# Mutating a nanobody against an amphi-Trp domain-containing protein

The target was an amphi-Trp domain-containing protein from Thermodesulfobacteriota.

Target sequence: MMSKQKFTYDSIQDVNSVKRYLKSLIRSIDEGKITLTSEDDSIDLKIRNLLHFSIEARKKGRKNRLTLEMRWTDKKEFPIEDDSKPVKISS

Starting nanobody, numbered sequentially: DVQLVESGGGLVQAGGSLRVSCAASGRTFSINAIGWFRQAPGKEREFVAAIRWRSGSTYYADSVKGRFTISRDSAKNTVYLQMNSLKPEDTAVYYCAAAVSPDVIFVNAAEQYDYWGQGTQVTVSS

In silico complex, binder last:
């Protein structure tokens, strides 16, 4: 279906807090699923096989920016009921 | 500082129920979330459930969803984990943890939690 989910988070953090977010991300990747939550929103992203990964660093005068991007497409699954196995319907 | 004390662990037969408690003291007004994590022998510590302090929003690991319920009693600064339909695989030391960071974005990640209890043993026999 055409459902779209978006999660955004923006804040000012000290370096130690940023490191804790990054460590949490690494653990989430190790577990195969990234779950991001806030009071109003949440998103689950299932990590798979290969990722498109890019890093862009920009330095303009005294201003610095670092952007990290990860992109992937979920594998197509066959969520249709298994027609090779009996369907158990109890009532 | 925040201090956390777990209680209520014990031995229970498979299919049974148990409730563990996490009593928070100290600077409890700074708590943003309380989480339960568990660690079985030889395994990594894993997320079980969490509750956001102010909103009461709850989160569960897939392995416990539908069987475990996290709740809080804000009057007593206590968080409960009701564990029903227990399985031998639920055997572990259960730890509660408190996050005091301004924003807990990775609510299921141990790295988001600042203070930890000593743990309470839950053993589920077959």
């Amino acid at each position: 279906m055409m459902s779209k989910q978006k999660f955004t988070y923006d804040s000012i953090q000290d370096v130690n807090s940023v490191k804790r977010y990054l460590k949490s991300l690494i653990r989430s990747i190790d577990e195969g699923k990234i779950t991001l939550t806030s009071e109003d929103d949440s998103i689950d992203l299932k990590i798979r096989n290969l990722l498109h990964f890019s890093i862009e660093a920009r330095k303009k005068g005294r201003k610095n920016r670092l952007t990290l991007e990860m992109r992937w497409t979920d594998k197509k699954e066959f969520p249709i009921e298994d027609d090779s196995k009996p369907v158990k319907i109890s009532s | 500082d925040v201090q956390l004390v777990e209680s209520g662990g014990g031995l229970v037969q498979a299919g049974g129920s148990l409730r563990v408690s996490c009593a928070a003291s100290g600077r409890t007004f700074s708590i943003n979330a309380i989480g339960w994590f568990r660690q079985a022998p030889g395994k990594e510590r894993e997320f079980v459930a969490a509750i956001r302090w102010r909103s009461g929003s709850t989160y569960y690991a897939d392995s416990v969803k539908g069987r475990f319920t996290i709740s809080r009693d804000s009057a007593k600064n206590t968080v409960y984990l009701q564990m029903n339909s227990l399985k031998p695989e639920d055997t572990a030391v259960y730890y509660c943890a408190a996050a005091v960071s301004p924003d807990v974005i990775f609510v299921n990640a141990a790295e988001q939690y600042d203070y930890w209890g000593q743990g309470t043993q839950v053993t589920v026999s077959s």

All structures and binding effects here were computed, not measured.

## R52L and A109P

R52L with A109P was predicted to make the nanobody bind far worse. In CDR2, Arg52 had hydrogen bonded to target Thr37, which Leu52 only grazed. Pro109 in CDR3 kept alanine's contact with target Ser24 and added Arg27, but binder Ile105 lost a hydrogen bond to target Thr37. Either mutation could have been responsible.

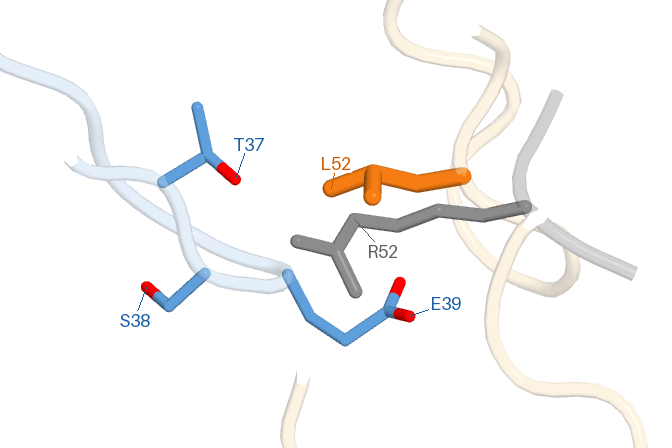
R52L beside target Thr37, Ser38 and Glu39, with the old side chain gray, the new one orange and target residues blue. Dashes in these pictures mark polar contacts in a single prediction; some don't hold up in repeat predictions, and the text doesn't count them.

## N32R and R52F

Introducing N32R and R52F left predicted binding about the same. Arg32 in CDR1 only brushed target Glu39. Phe52 gave up arginine's hydrogen bonds but lay against target Thr37, Ser38 and Glu39, while binder Ser55 gained backbone hydrogen bonds with Glu39, perhaps compensating.

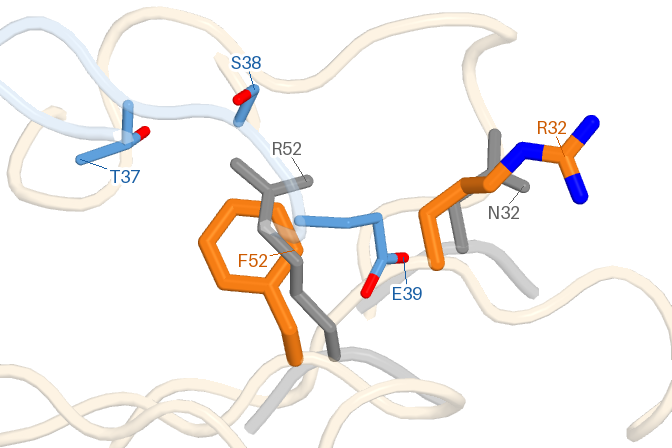
R52F and N32R with target Thr37, Ser38 and Glu39.

## Y59R

The predicted effect of Y59R was detrimental. Tyr59 in CDR2 had rested on target Thr37. Arginine formed a salt bridge with target Asp44 but came close to Lys33, so repulsion and lost packing may have outweighed the new charge pair.

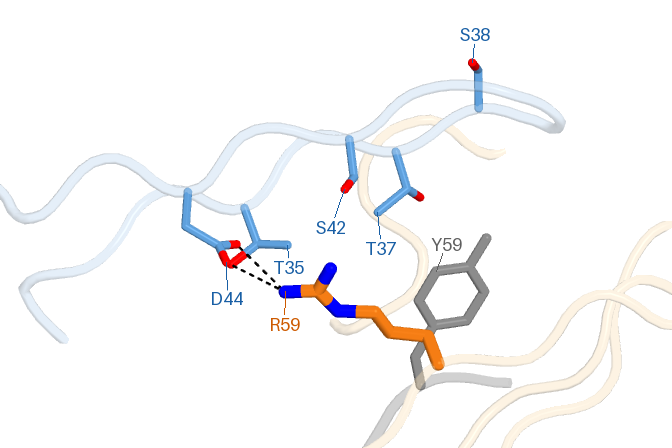
Y59R near target Thr37, Ser42 and Asp44.

## V104D and E111D

V104D plus E111D in CDR3 made predicted binding much weaker, and the complex could not be modelled reliably. Val104 had hardly met target Thr37, whereas Glu111 had contacted Arg20 and Lys23 and paired with Arg27. Shortening that acid or adding a charge at 104 might have been the problem.

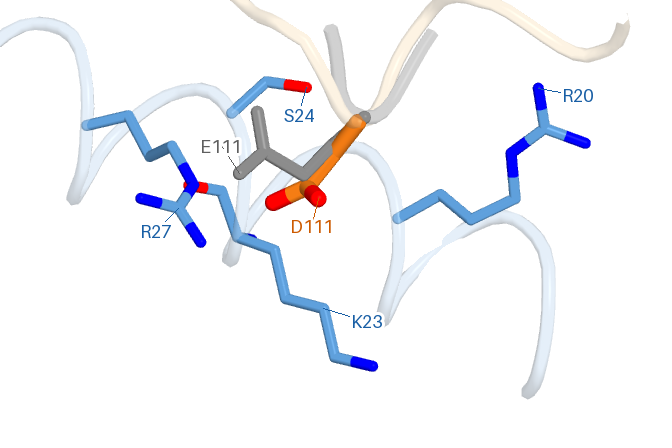
E111D with target Arg20, Lys23 and Arg27.

## Y59F and Q112Y

Together, Y59F and Q112Y severely impaired predicted binding, leaving no trustworthy model. Tyr59 lost only its hydroxyl. The larger change was in CDR3, where Gln112 had sat against target Tyr21 and hydrogen bonded to Ser24.

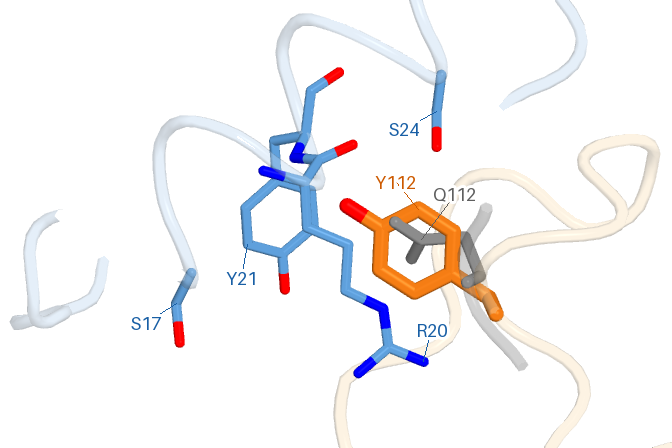
Q112Y near target Ser17, Arg20, Tyr21 and Ser24.

## Q112Y

The computed effect of Q112Y alone was strongly detrimental, again without a reliable placement. This mutation was therefore enough to account for the previous result. A rigid ring probably did not fit where flexible glutamine had lain along the target helix.

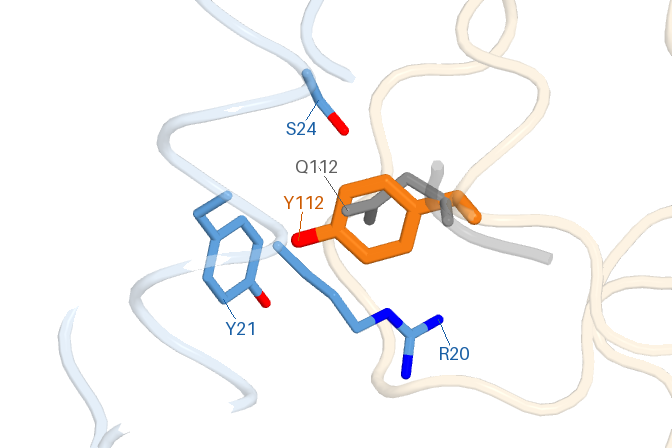
Q112Y beside target Arg20, Tyr21 and Ser24.

## Y59P and I105M

With Y59P and I105M, the nanobody was expected to bind far worse, and its position was uncertain. Ile105 in CDR3 had nestled against target Phe7, Tyr9, Tyr21 and Leu36 while pairing its backbone with Thr37. Methionine may have fitted poorly, or proline may have distorted CDR2 while removing Tyr59's packing.

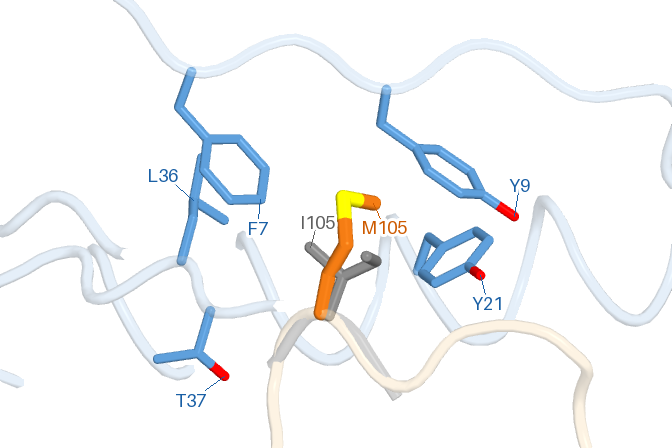
I105M among target Phe7, Tyr9, Tyr21, Leu36 and Thr37.

## F106W

Introducing F106W weakened predicted binding. Like phenylalanine, the CDR3 tryptophan touched target Tyr21, Ser24, Leu25 and Leu36, and it added a hydrogen bond to Ser28. The contacts did not explain the loss, though the larger ring may have crowded this site between helix and strand.

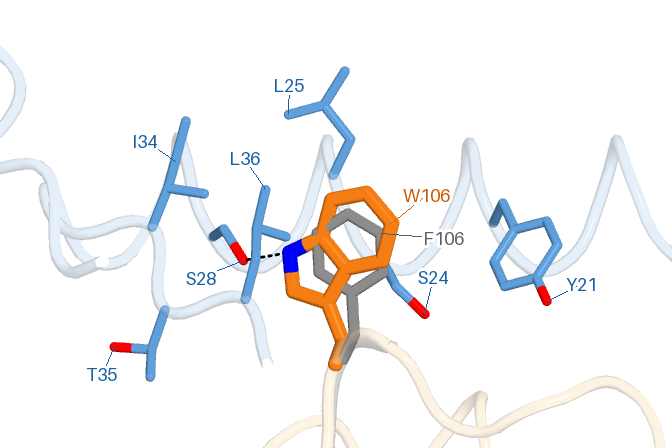
F106W with target Tyr21, Ser24, Leu25, Ser28 and Leu36.

## S55T and D103S

The modelled effect of S55T with D103S was unfavorable. Thr55 in CDR2 lost serine's hydrogen bond to target Glu39. Ser103 in CDR3 preserved aspartate's contacts with target Tyr9 and Tyr21, but nearby Ser101 no longer bonded to target Arg20. Either loss could have mattered.

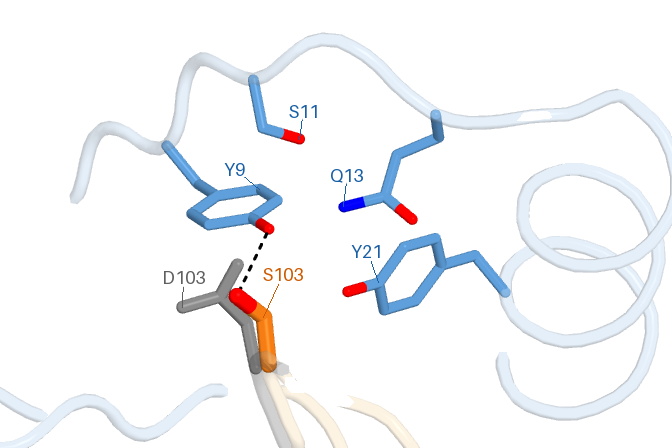
D103S near target Tyr9 and Tyr21.

## I105Q and F106W

I105Q with F106W made predicted binding far worse, with no dependable model of the complex. F106W alone had cost less, suggesting that polar glutamine was a poor substitute for Ile105 among the target's aromatic side chains.

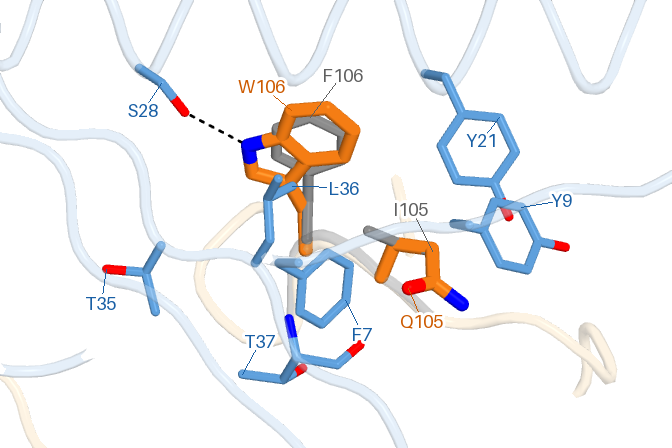
I105Q and F106W with target Tyr9, Tyr21, Leu36 and Thr37.

## Q112M

On its own, Q112M had essentially no effect on predicted binding. Methionine kept the backbone hydrogen bond to target Arg20 and the packing on Tyr21, but lost contact with Ser24. That hydrogen bond to Ser24 thus seemed dispensable, and tyrosine's trouble more likely lay in its shape.

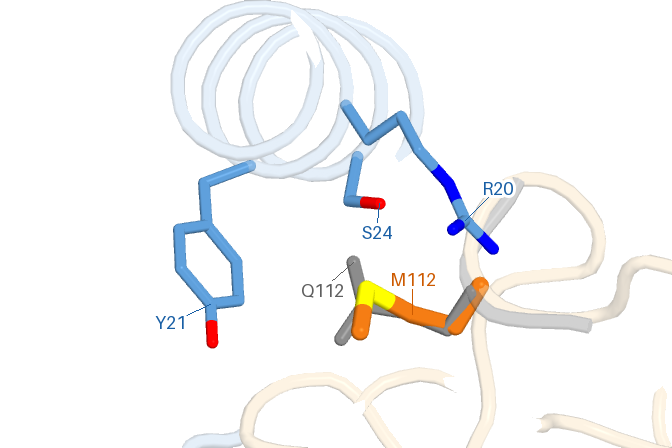
Q112M beside target Arg20, Tyr21 and Ser24.

## D103W and F106H

The predicted effect of D103W with F106H was severely detrimental, and no convincing complex emerged. Tryptophan put bulk where Asp103 had hydrogen bonded to target Tyr9, and histidine made Phe106's largely hydrophobic contact more polar. Their contributions could not be separated.

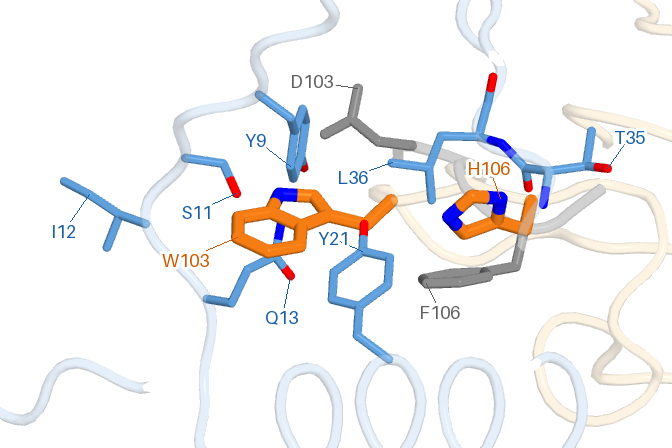
D103W and F106H laid onto the earlier design's pose, near target Tyr9, Tyr21 and Leu36.

## R52Y

R52Y was predicted to make the nanobody bind better, and this variant replaced the starting sequence as the working design. Tyr52 retained arginine's hydrogen bonds to target Thr37 while lying across Thr37, Ser38 and Glu39. Binder Ser55 gained backbone hydrogen bonds with target Glu39, as it had alongside Phe52.

Tyrosine apparently combined ring packing with a useful hydroxyl. The gain came even though binder Ser101 lost its bond to target Arg20, and Ile105 its contacts with target Phe7 and Leu36.

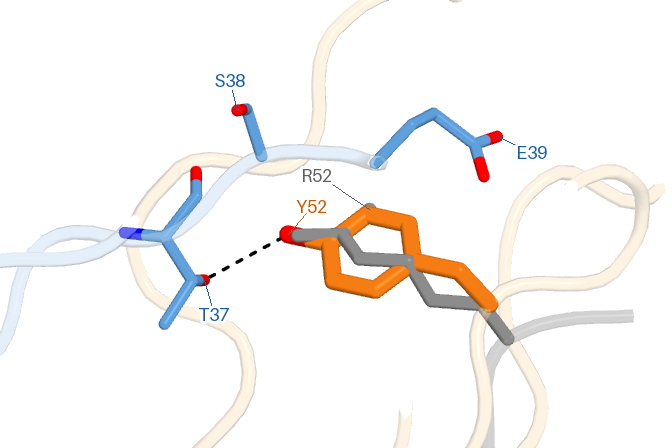
R52Y with target Thr37, Ser38 and Glu39.

## A110E

Added to the working design, A110E left predicted binding about unchanged and was not kept. Ala110 in CDR3 had made no lasting target contact, while glutamate formed a salt bridge with target Arg27. Such a pair may gain little over contact with water.

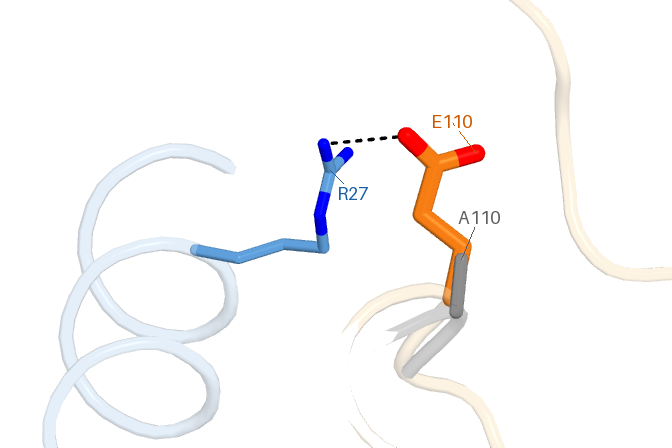
A110E beside target Arg27.

## R54K and Y59G

The computed effect of R54K with Y59G in CDR2 was strongly unfavorable. In the working design, Tyr59 touched target Thr37 and Ser42 and hydrogen bonded to the backbone of Ser38 and Asp41. Neither new residue held a target contact, and binder Ser55 and Val107 lost backbone hydrogen bonds. Arg54 had only skimmed target Glu39, so Y59G was the likelier cause.

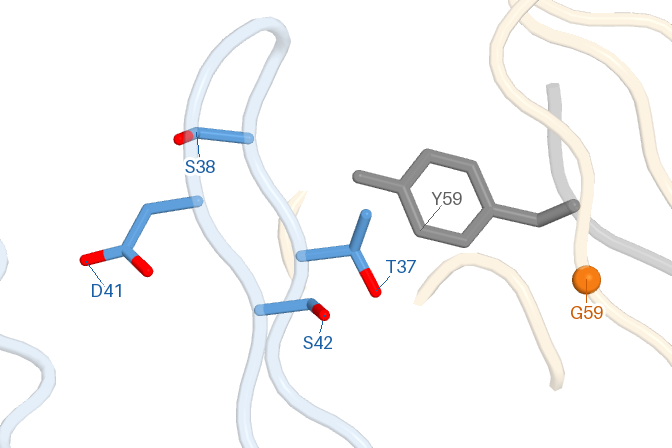
Y59G with target Thr37, Ser38, Asp41 and Ser42.

## A109K and A110E

A109K with A110E made the nanobody a better predicted binder, and both entered the working design. Ala109 had touched only target Ser24. Lysine extended along the helix to Arg27 and Ser28 and formed a salt bridge with Glu31, while Glu110 scarcely reached target Arg27. Since A110E alone had been neutral, Lys109 probably drove the gain, alone or with its neighbor's help.

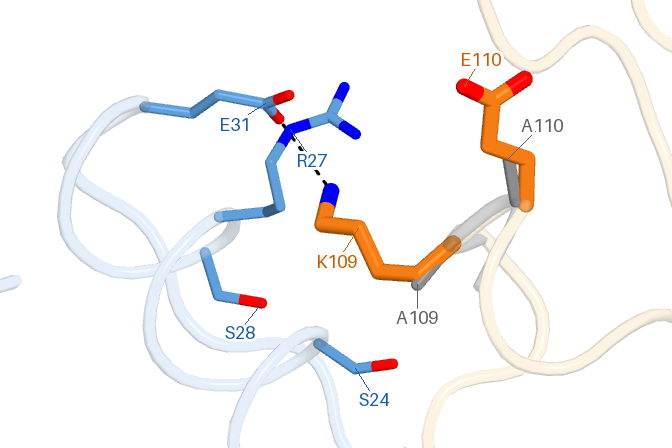
A109K and A110E with target Ser24, Arg27, Ser28 and Glu31.

## K109Q and Q112M

Introducing K109Q and Q112M improved predicted binding further, and both were kept. Gln109 exchanged lysine's salt bridge for hydrogen bonds to target Ser28 and Glu31. Met112 stayed against target Tyr21 without bonding to Ser24. Binder Pro102 and Glu111 gained packing on target Arg20, although Glu111 lost its salt bridge with Arg27.

A neutral amide may have suited a surface bearing both charges. Q112M had been neutral earlier, but in a different background, so the credit remained uncertain.

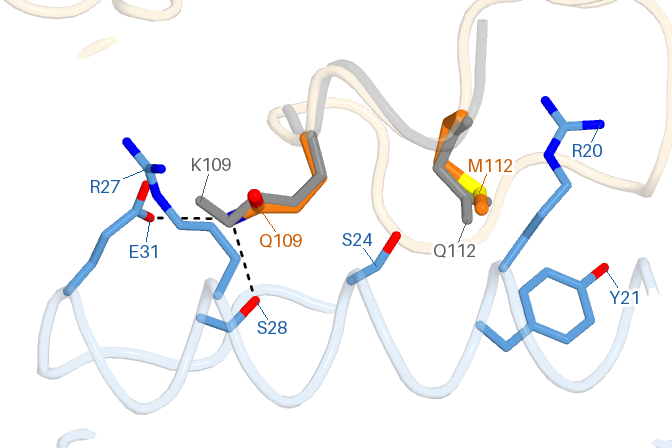
K109Q and Q112M with target Tyr21, Ser24, Arg27, Ser28 and Glu31.

## The resulting design

The best design overall carried R52Y, A109Q, A110E and Q112M. It was predicted to bind far better than the starting nanobody, with a confidently modelled interface.

Final sequence: DVQLVESGGGLVQAGGSLRVSCAASGRTFSINAIGWFRQAPGKEREFVAAIYWRSGSTYYADSVKGRFTISRDSAKNTVYLQMNSLKPEDTAVYYCAAAVSPDVIFVNQEEMYDYWGQGTQVTVSS

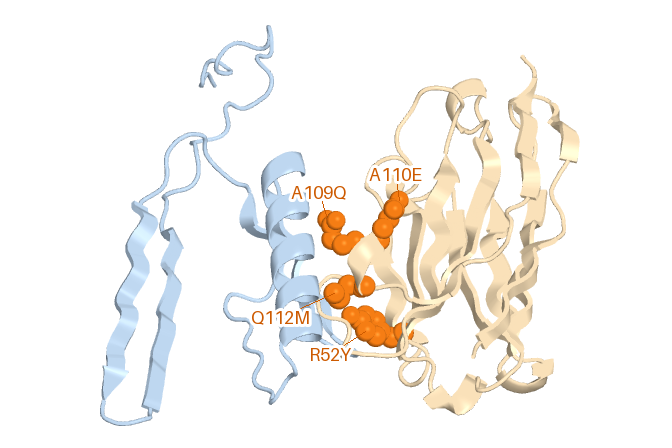
The whole final complex, with the target pale blue, the binder pale orange and side chains that differ from the start as orange spheres.

## What this target wants from a binder

Along the target's Thr37 strand and Glu39 loop, the predictions favored tyrosines at binder positions 52 and 59, offering both packing and hydrogen bonds, with Ser55 bonding to target Glu39. Between that strand and the helix, they favored keeping hydrophobic Ile105 and Phe106, with Asp103 bonding to target Tyr9.

On the helix, they favored a long polar side chain at binder position 109 that reached target Glu31, and flexible glutamine or methionine at 112 against target Tyr21. Binder Glu111 and Asp114 lay against target Arg20 in the final model.

The clearest things to avoid were tyrosine at binder position 112, tryptophan at 106 and arginine at 59. Variants with polar residues at 105 or 106, or proline or glycine at 59, also fared badly, though always alongside another mutation. A new salt bridge or hydrogen bond was not in itself enough to improve predicted binding.